User: The target is a NIL domain-containing protein from Verrucomicrobiae, possibly just one domain of it: MAVKKKTTKKAKKTKPAIKPKSPARAATKERKAARLWLMFPQRLITKPVVWELSKKFPVITNVRQASVTGEIGLVCLELEGLTKDVKKAVSWLERRGVSVEPVEINVIGS

The starting binder is a nanobody, numbered sequentially along its chain: QVQLQESGGGLVQAGGSLRLSCAASGNILLILSTGWYRQAPGKERELVASINIFGNTKYADSVKGRFTISRDNAKNTVYLQMNSLKPEDTAVYYCAARVVLRPYSYGGKPPVEDYWGQGTQVTVSS

This is the structural model for those sequences.
Amino acid sequence: MAVKKKTTKKAKKTKPAIKPKSPARAATKERKAARLWLMFPQRLITKPVVWELSKKFPVITNVRQASVTGEIGLVCLELEGLTKDVKKAVSWLERRGVSVEPVEINVIGS
Amino acid sequence: QVQLQESGGGLVQAGGSLRLSCAASGNILLILSTGWYRQAPGKERELVASINIFGNTKYADSVKGRFTISRDNAKNTVYLQMNSLKPEDTAVYYCAARVVLRPYSYGGKPPVEDYWGQGTQVTVSS
């Protein structure tokens, strides 16, 4: 398991420190922490996918639990960053061949 | 590919107990989570309790302390023990699961699908 710290600094240095009064403006900079099931097909179990993700996107990754069988890798990953970056990271995982699902069952009633 | 079969519903007096079962069968590689949902007439379906593959549970506030979800991995069966039942618990109870299926082709992305049971009626008389 390889966990890479993000070396990307969020340069917050420019201040105008005044946040918009509107909640909608604050939401465009919203940070998100998502806890996800990652299901790795057998071909990806030996690949450093979480490290690749951390190099491509400015997100913090934290592996909470992992279980690997001969058929599938299962990782519970906590992913934190700007909402847009978390969404891009998830999309990239799916294109890489990883199945991604929220940890809580999110079943809409129909 | 996957079938969820609920059982254990019925009519019971207030203060009584029922145990619901949800048995899963089919092309299952693993089950990420299983939940019990209920829907009373004219109301939206709501989560009652869930249990995930690591054993973590979640309960609706209205049932905490009265209901217990558990799992028997050998039988692919999830149970909902319902104690101290109230008329307000009257509803159709549905089992739902998020399931990882075996990929059709080798090396393919594991499909993840949601399945629902057909529902079982629980009626609590006052």
């Amino acid at each position: 398991m390889a966990v890479k710290k993000k070396t990307t600094k969020k340069a917050k240095k420019t201040k105008p420190a005044i946040k918009p009064k509107s909640p909608a403006r604050a939401a465009t900079k919203e940070r998100k922490a998502a806890r996800l099931w990652l299901m790795f097909p057998q071909r990806l179990i030996t690949k450093p996918v979480v490290w690749e993700l951390s190099k491509k996107f400015p997100v913090i990754t934290n592996v909470r639990q992992a279980s690997v069988t001969g058929e599938i890798g299962l990782v519970c990953l906590e992913l934190e960053g700007l909402t847009k970056d978390v969404k891009k990271a998830v999309s990239w995982l799916e294109r890489r061949g990883v199945s991604v699902e929220p940890v809580e069952i999110n079943v809409i009633g129909s | 590919q996957v079938q969820l079969q609920e059982s254990g519903g019925g009519l019971v007096q207030a203060g009584g107990s029922l145990r619901l079962s949800c048995a899963a069968s089919g092309n299952i590689l693993l089950i990420l989570s299983t939940g019990w949902y209920r829907q009373a007439p004219g109301k939206e379906r709501e989560l009652v309790a869930s249990i995930n593959i690591f054993g973590n549970t979640k309960y609706a506030d209205s049932v905490k302390g009265r209901f217990t979800i558990s799992r028997d991995n050998a039988k692919n069966t999830v149970y909902l023990q319902m104690n101290s039942l109230k008329p307000e618990d009257t509803a159709v109870y549905y089992c739902a699961a998020r399931v990882v299926l075996r990929p059709y082709s080798y090396g393919g992305k594991p499909p993840v699908e949601d399945y629902w049971g057909q529902g079982t009626q629980v009626t609590v008389s006052s």

Expert: All the structures and binding outcomes here are computer predictions, not measurements.

User: The binder's P110, in CDR3, lies against the target's P41 and I72 and makes a backbone hydrogen bond to S99. True or false: the P110Y mutant binds less tightly than the starting design.

Expert: False; it is predicted to bind more tightly and becomes the parent. Y110 keeps those contacts, adds packing against the target's M39 and S99, and hydrogen bonds to the backbone of E71, although the binder's L32 lets go of M39. The larger ring probably covers more of this mostly nonpolar patch while offering a hydroxyl at its edge.

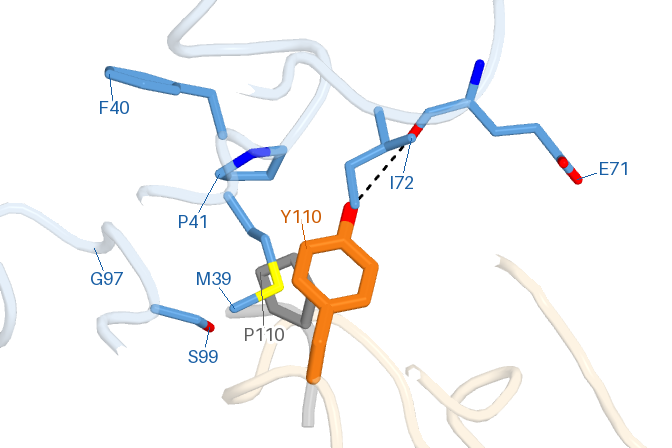
P110Y beside target residues M39, P41, E71, I72 and S99, with the old side chain gray, the new one orange and the target's residues blue. Only one of the repeated predictions is pictured each time, with dashes for its possible hydrogen bonds; a bond that most other predictions lack is treated as absent in the text.

User: The binder's D114, also in CDR3, has no consistent contact with the target. So if I introduce D114N, does binding go down?

Expert: No, predicted binding goes up, and this mutant is the new parent. N114 only grazes the target's N106. The binder shifts, with its R98 forming a salt bridge to the target's E101 and its K109 losing one to E94. Removing a negative charge may suit a target surface carrying E101 and E104, but the new contact alone explains little.

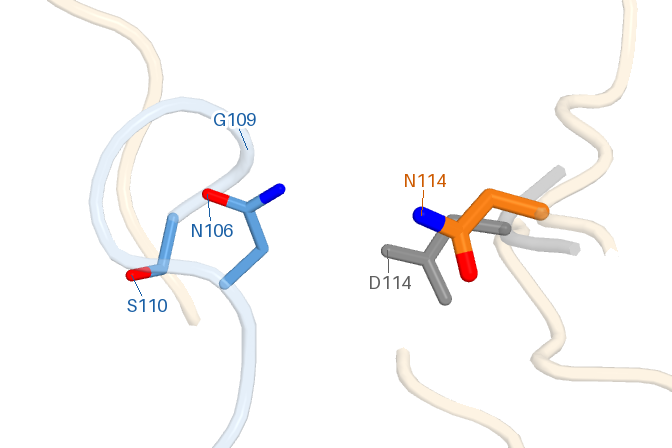
D114N with the target's N106, G109 and S110.

User: V112 in the binder's CDR3 rests on the target's M39 and E101. Would V112P hurt how the binder sticks?

Expert: Yes, it's predicted to hurt badly, so the parent stays. P112 touches E101 but not M39. The binder's V100 also leaves M39, while its F54 and Y110 lose packing on the target's S67 and S99, respectively. Proline restricts the backbone and may bend the loop away from its seat.

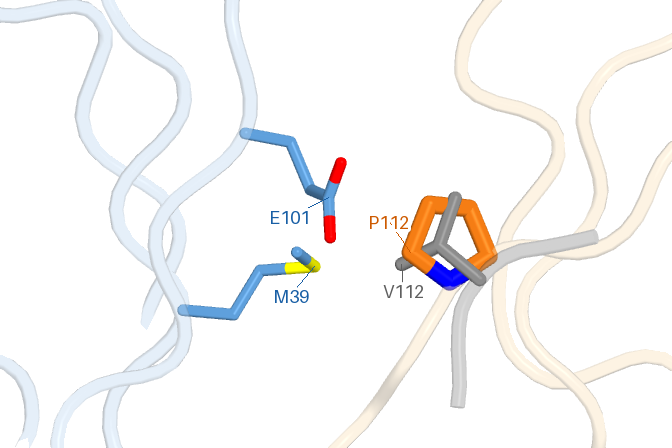
V112P with the target's M39 and E101.

User: The binder's Y110 covers the target's M39, P41, I72 and S99, with hydrogen bonds to the E71 and S99 backbones. What happens to binding with the reversion Y110P?

Expert: It probably deteriorates sharply, and tyrosine is kept. P110 merely brushes M39, without even the contacts it had at the start. The parent's pose seems to depend on the larger ring.

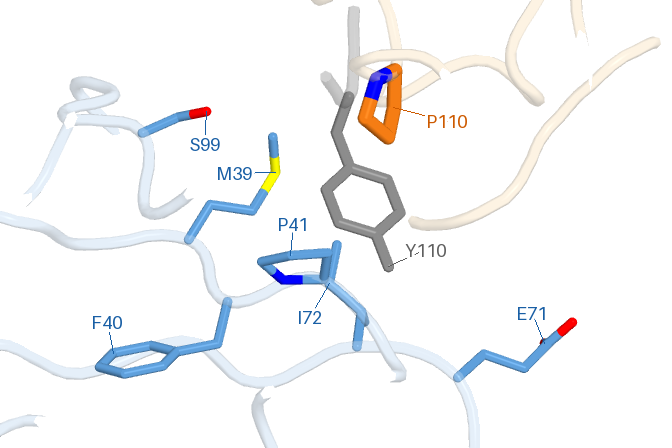
Y110P with the target's M39, P41, E71, I72 and S99.

User: In the binder, L32 of CDR1 meets the target's W37 and L74; F54 of CDR2 meets those plus Q65, A66 and S67; and V112 meets M39 and E101. True or false: combining L32F, F54V and V112I weakens binding.

Expert: True, predicted binding is far weaker, and the parent is unchanged. No reliable bound arrangement emerges. All the new residues are still hydrophobic, which suggests that shape matters too, but no single change can be blamed.

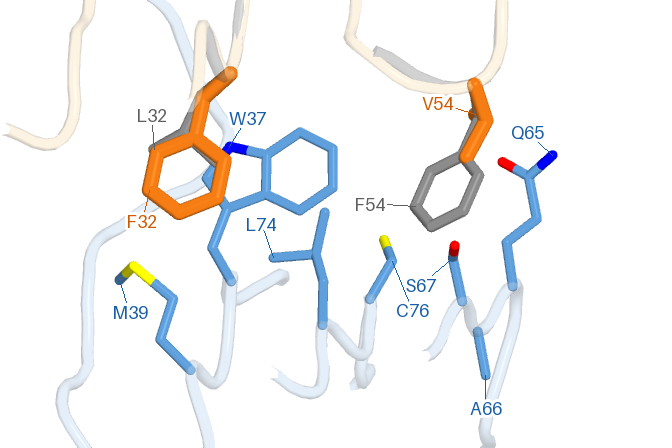
F54V and L32F laid onto the parent's pose, near the target's W37, Q65, S67 and L74.

User: The binder's V100, in CDR3, sits against the target's M39. If I introduce V100R, does binding go down?

Expert: Yes, it is expected to drop steeply, so valine stays. The mutant cannot be placed on the target with confidence. A long, charged arginine is probably hard to accommodate where a small nonpolar group meets methionine.

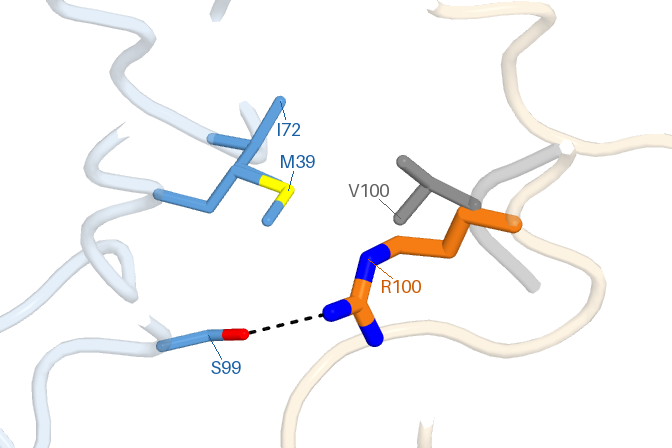
V100R with the target's M39, I72 and S99.

User: The binder's I53 and F54 both contact the target's W37 and L74, and F54 extends over Q65 to S67. Its R98 has a salt bridge to E101 and a hydrogen bond to the P102 backbone. Would I53L, F54R and R98G together hurt?

Expert: Yes, they are predicted to hurt greatly, and none is kept. The binding position becomes uncertain. Putting a charge on a hydrophobic patch and removing a salt bridge could both be costly, though their effects can't be separated from each other or from I53L.

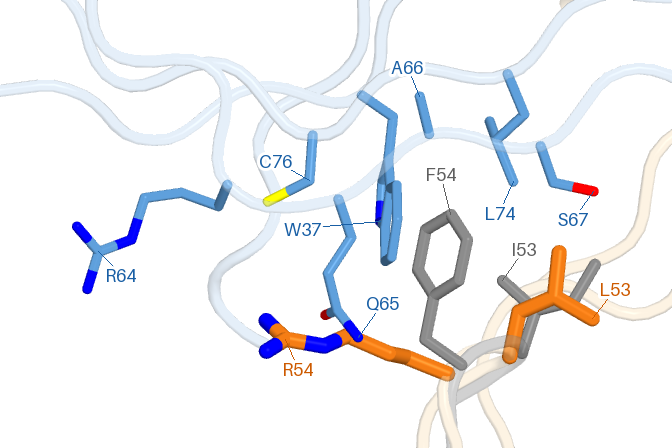
F54R and I53L laid onto the parent's pose, near the target's W37, Q65, S67 and L74.

User: The binder's S33 makes no regular contact, Y110 fills the patch around the target's M39 and I72, and N114 grazes N106. What happens with S33G, Y110P and N114D?

Expert: Binding probably deteriorates a great deal, so the parent stands. In a shifted pose, G33 skims the target's N106, P110 skims I72 and D114 leans on I108. The binder's L32 and Y37 gain contacts with the target's I105 and I108, respectively, but R98 loses its hold on E101 and P102. Y110P is very damaging alone and may account for much of this.

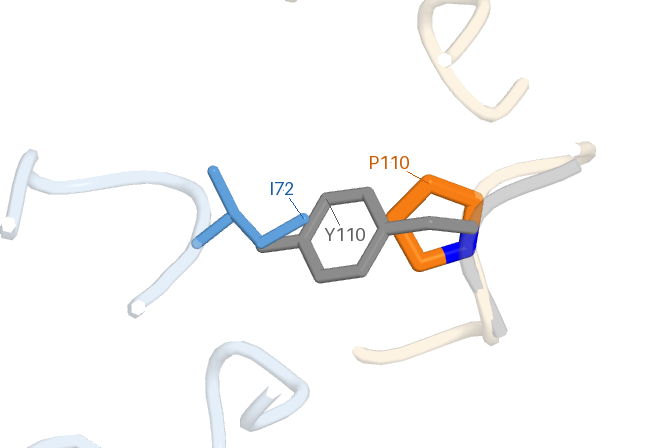
Y110P near the target's I72, with the parent laid onto the new pose.

User: R102 in the binder's CDR3 forms a salt bridge with the target's E71. True or false: the R102L mutant binds less tightly than the parent.

Expert: True, it is predicted to bind far less tightly, and arginine remains. L102 finds no lasting contact, and the binder's L29 also comes off E71. A new hydrogen bond from the binder's Y37 to the target's I105 backbone doesn't compensate. Leucine cannot pair with a carboxylate, so this edge of the interface probably loses its anchor.

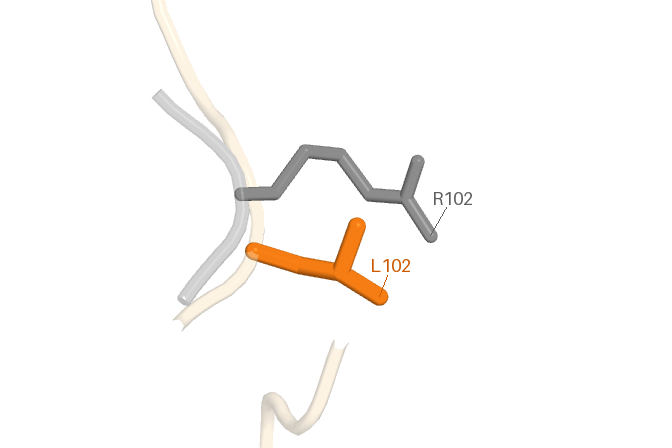
R102L with the parent laid onto the new pose, and no target residue close enough to be drawn.

User: The binder's I53 lies on the target's W37 and L74, N56 hydrogen bonds to Q65, and R98 holds E101 and the P102 backbone. So with I53P, N56D and R98P, does binding go down?

Expert: Yes, predicted binding falls a long way, and all are discarded. There is no dependable pose to inspect. The prolines could distort CDR2 and CDR3, and the salt bridge becomes impossible, but the individual costs are unknown.

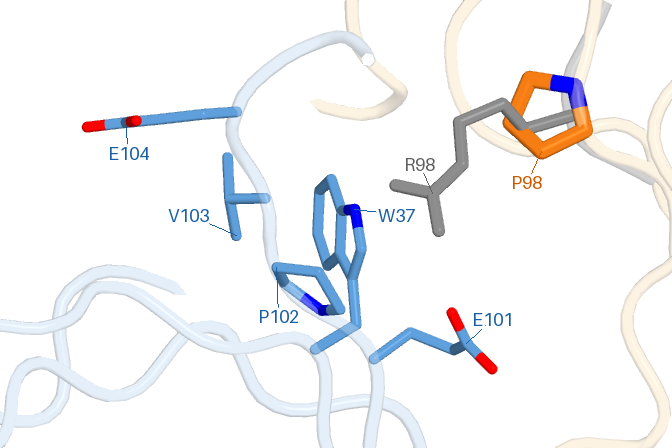
R98P laid onto the parent's pose, near the target's W37, E101, P102 and E104.

User: Back to the binder's V112, against the target's M39 and E101. Would V112F hurt?

Expert: Yes, it's predicted to hurt considerably, so valine stays. F112 keeps both contacts and adds S99, while the binder's L30 reaches M39 and R98 lies against E101. However, the binder's L29, R102 and Y110 all lose their contacts with the target's E71. The ring may wedge that side of the interface open.

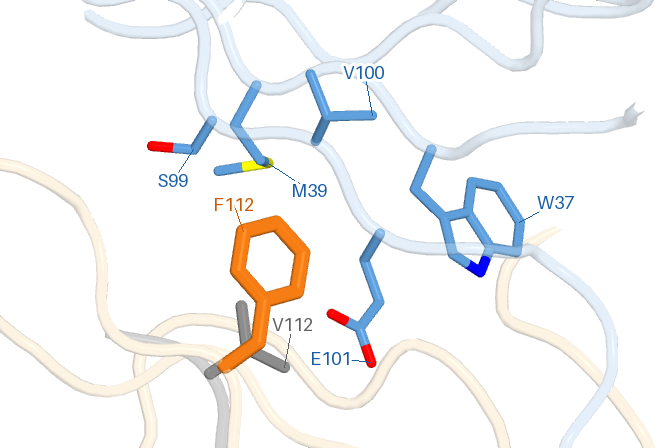
V112F with the target's W37, M39, S99 and E101.

User: And what happens when that same valine on M39 and E101 undergoes the change V112L?

Expert: Binding probably deteriorates sharply, and the parent is retained. L112 touches only E101. The binder's Y110 loses the target's M39 and its backbone bond to S99, and F54 loses S67, though N114 gains I108. With proline, phenylalanine and leucine all faring poorly, the site seems to need valine's compact, branched shape.

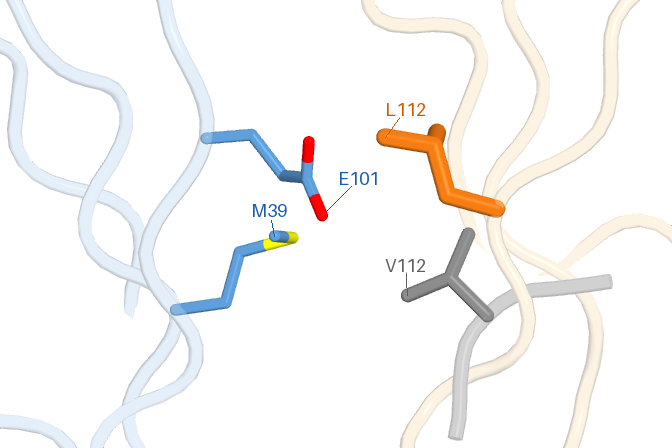
V112L with the target's M39 and E101.

User: The binder's L32 nestles against the target's W37 and L74. True or false: L32D weakens binding.

Expert: True, it is predicted to be much weaker, and leucine is kept. No trustworthy complex forms. Aspartate would probably have to shed water against nonpolar side chains that cannot satisfy its charge.

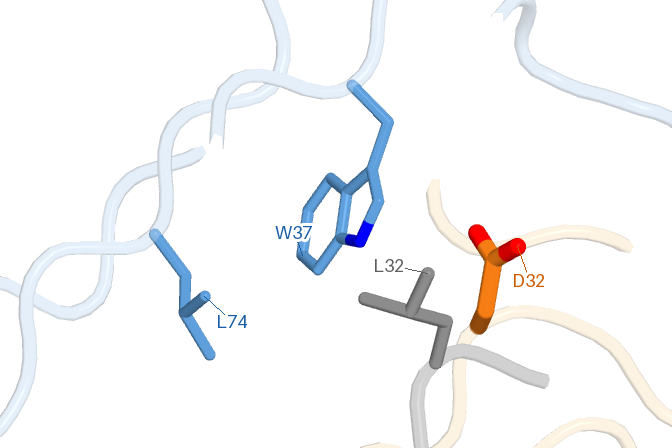
L32D with the target's W37 and L74.

User: The binder's S50 lightly touches the target's I105, and K109 brushes E94 and S99. Y110 spans M39, P41, I72 and S99 and bonds to the E71 and S99 backbones. If I introduce S50M, K109T and Y110M, does binding go down?

Expert: Yes, it is expected to drop heavily, leaving the parent in place. The mutant has no well-defined position on the target. Losing tyrosine's ring is a plausible cause, given Y110P, but the other changes may contribute.

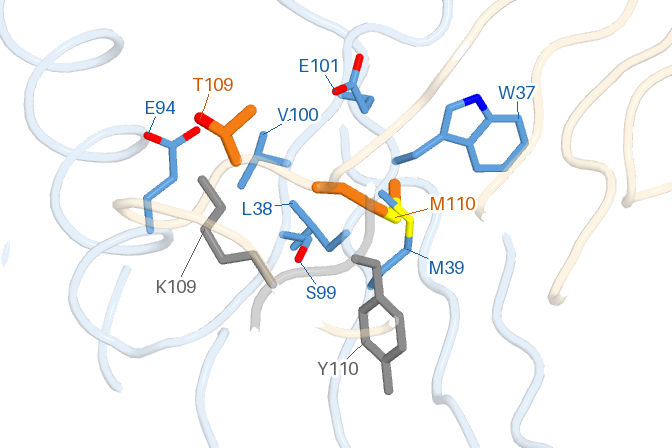
Y110M and K109T laid onto the parent's pose, near the target's M39, E94, S99 and E101.

User: In the binder's CDR1, L30 contacts the target's I72. Neither T34 nor CDR2's K58 has a stable contact in the parent. Would L30I, T34M and K58N hurt?

Expert: No, they should help, and this mutant becomes the parent. I30 reaches the target's L74 as well as I72, while M34 grazes V107 and N58 grazes I105. The binder's Y37 gains a hydrogen bond to the target's I108 backbone, L47 meets N106, and A96 meets I108. Y110 loses its bond to the E71 backbone. Closer packing on L74 and along the target's C-terminal tail may explain the gain, but no one change can take the credit.

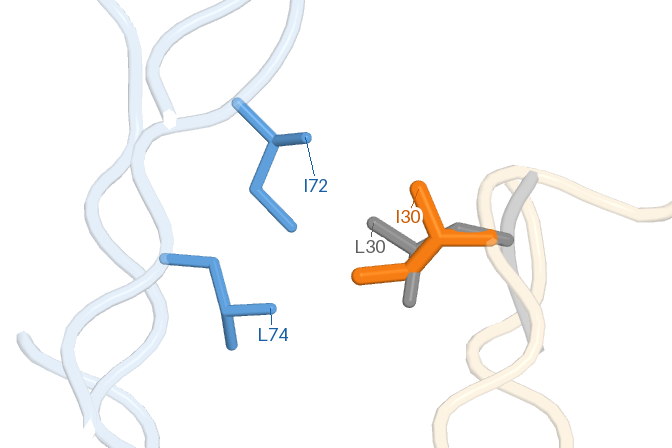
L30I with the target's I72 and L74.

User: In this parent, the binder's V112 still rests on the target's M39 and E101. What happens with V112P now?

Expert: Binding probably deteriorates sharply again, so valine stays. P112 keeps only E101. The binder's F54 trades the target's S67 for C76, and N56 and R98 lose their hydrogen bonds to Q65 and P102, respectively. Losing M39 in both parents suggests that proline itself fits poorly here.

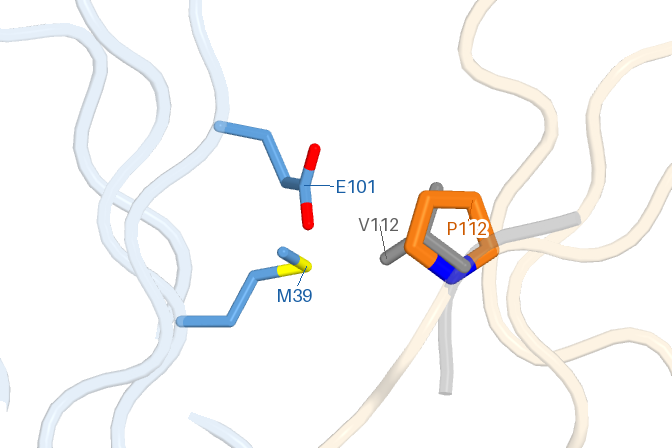
V112P in the updated parent, with the target's M39 and E101.

User: The binder's P111 has no steady contact with the target. True or false: the P111Q mutant binds less tightly.

Expert: False; predicted binding is roughly equal, and the parent is kept. Q111 makes no steady contact either, although Y110 regains its hydrogen bond to the target's E71 backbone. This side chain probably points away from the interface, which would explain the tolerance.

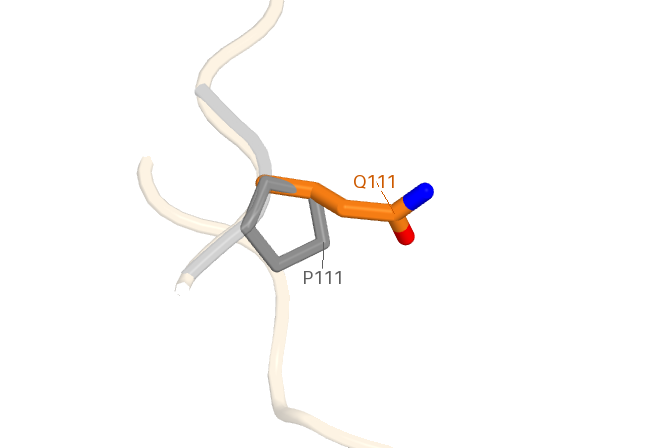
P111Q, with no target residue close enough to be drawn.

User: The binder's L32 still sits on the target's W37 and L74. So if I introduce L32Y, does binding go down?

Expert: Yes, predicted binding drops markedly, and leucine remains. Y32 keeps both contacts and reaches E101, but the binder's L29 and R102 lose the target's E71, and R98 loses its bond to P102. The ring probably crowds its neighbours. Together with L32D, this points to a site suited to a medium-sized nonpolar residue.

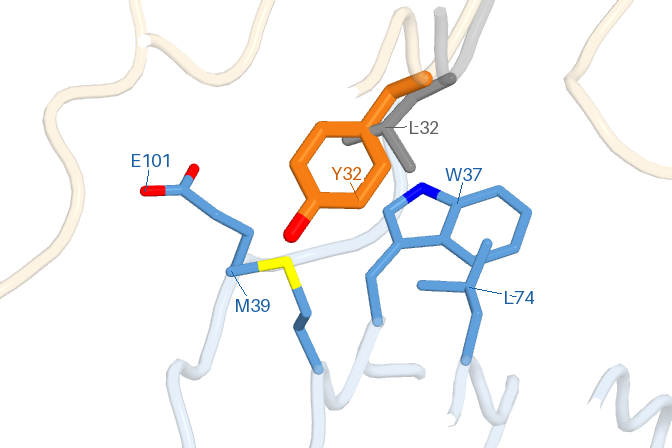
L32Y with the target's W37, M39, L74 and E101.

User: The binder's F54 lies across the target's W37, Q65, A66, S67 and L74. Would F54W hurt?

Expert: Yes, it's predicted to hurt a lot, so phenylalanine stays. W54 keeps those contacts, reaches C76 and hydrogen bonds to S67, yet the binder's R98 loses its salt bridge with the target's E101. The bigger ring may nudge the binder out of position, though the contacts don't fully explain so large a loss.

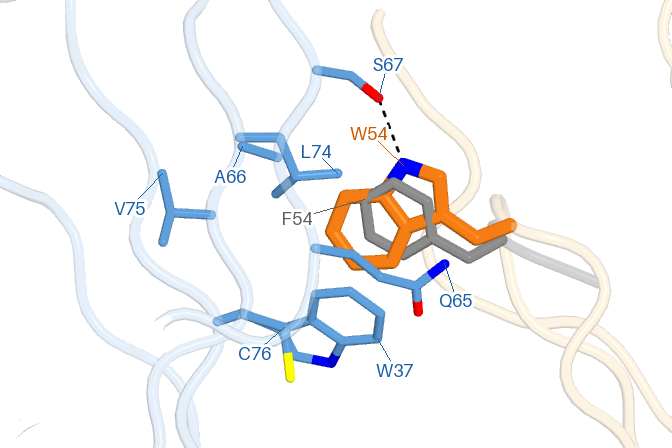
F54W with the target's W37, Q65, A66, S67, L74 and C76.

User: Which design is best overall, and what does this target want from a binder?

Expert: The best carries L30I, T34M, K58N, P110Y and D114N. It is predicted to bind far better than the starting design, with a confidently modelled interface: QVQLQESGGGLVQAGGSLRLSCAASGNILIILSMGWYRQAPGKERELVASINIFGNTNYADSVKGRFTISRDNAKNTVYLQMNSLKPEDTAVYYCAARVVLRPYSYGGKYPVENYWGQGTQVTVSS

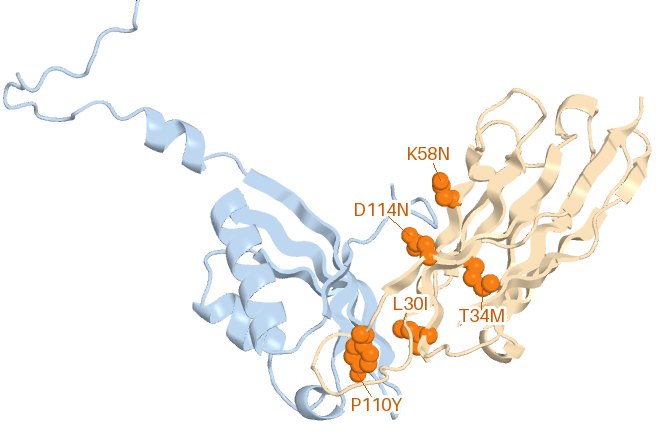
The whole final complex, with the target pale blue, the binder pale orange and the side chains that differ from the start as orange spheres.

The predictions favor closely fitted hydrophobic side chains over the target's W37, M39, I72 and L74. On the binder, that means leucine at 32 and phenylalanine at 54, alongside I30 and I53, against the W37 and L74 patch. It also means small valines at 100 and 112 against M39, and tyrosine at 110 spanning M39, P41, I72 and S99.

Around this core, they favor arginines at binder positions 102 and 98, the first for the target's E71 and the second for E101 and E104, although 98 is only ever changed in combination. Neutral asparagine is preferred to aspartate at 114, where it joins the binder's Y37, L47, A96 and W116 along the target's N106 to I108. Position 111 tolerates glutamine.

The changes to avoid are charges at 32 or 100, proline at 110 or 112, loss of R102, and extra bulk at 32, 54 or 112. Larger rings at those last positions add local contacts but cost salt bridges elsewhere, and predicted binding is much worse.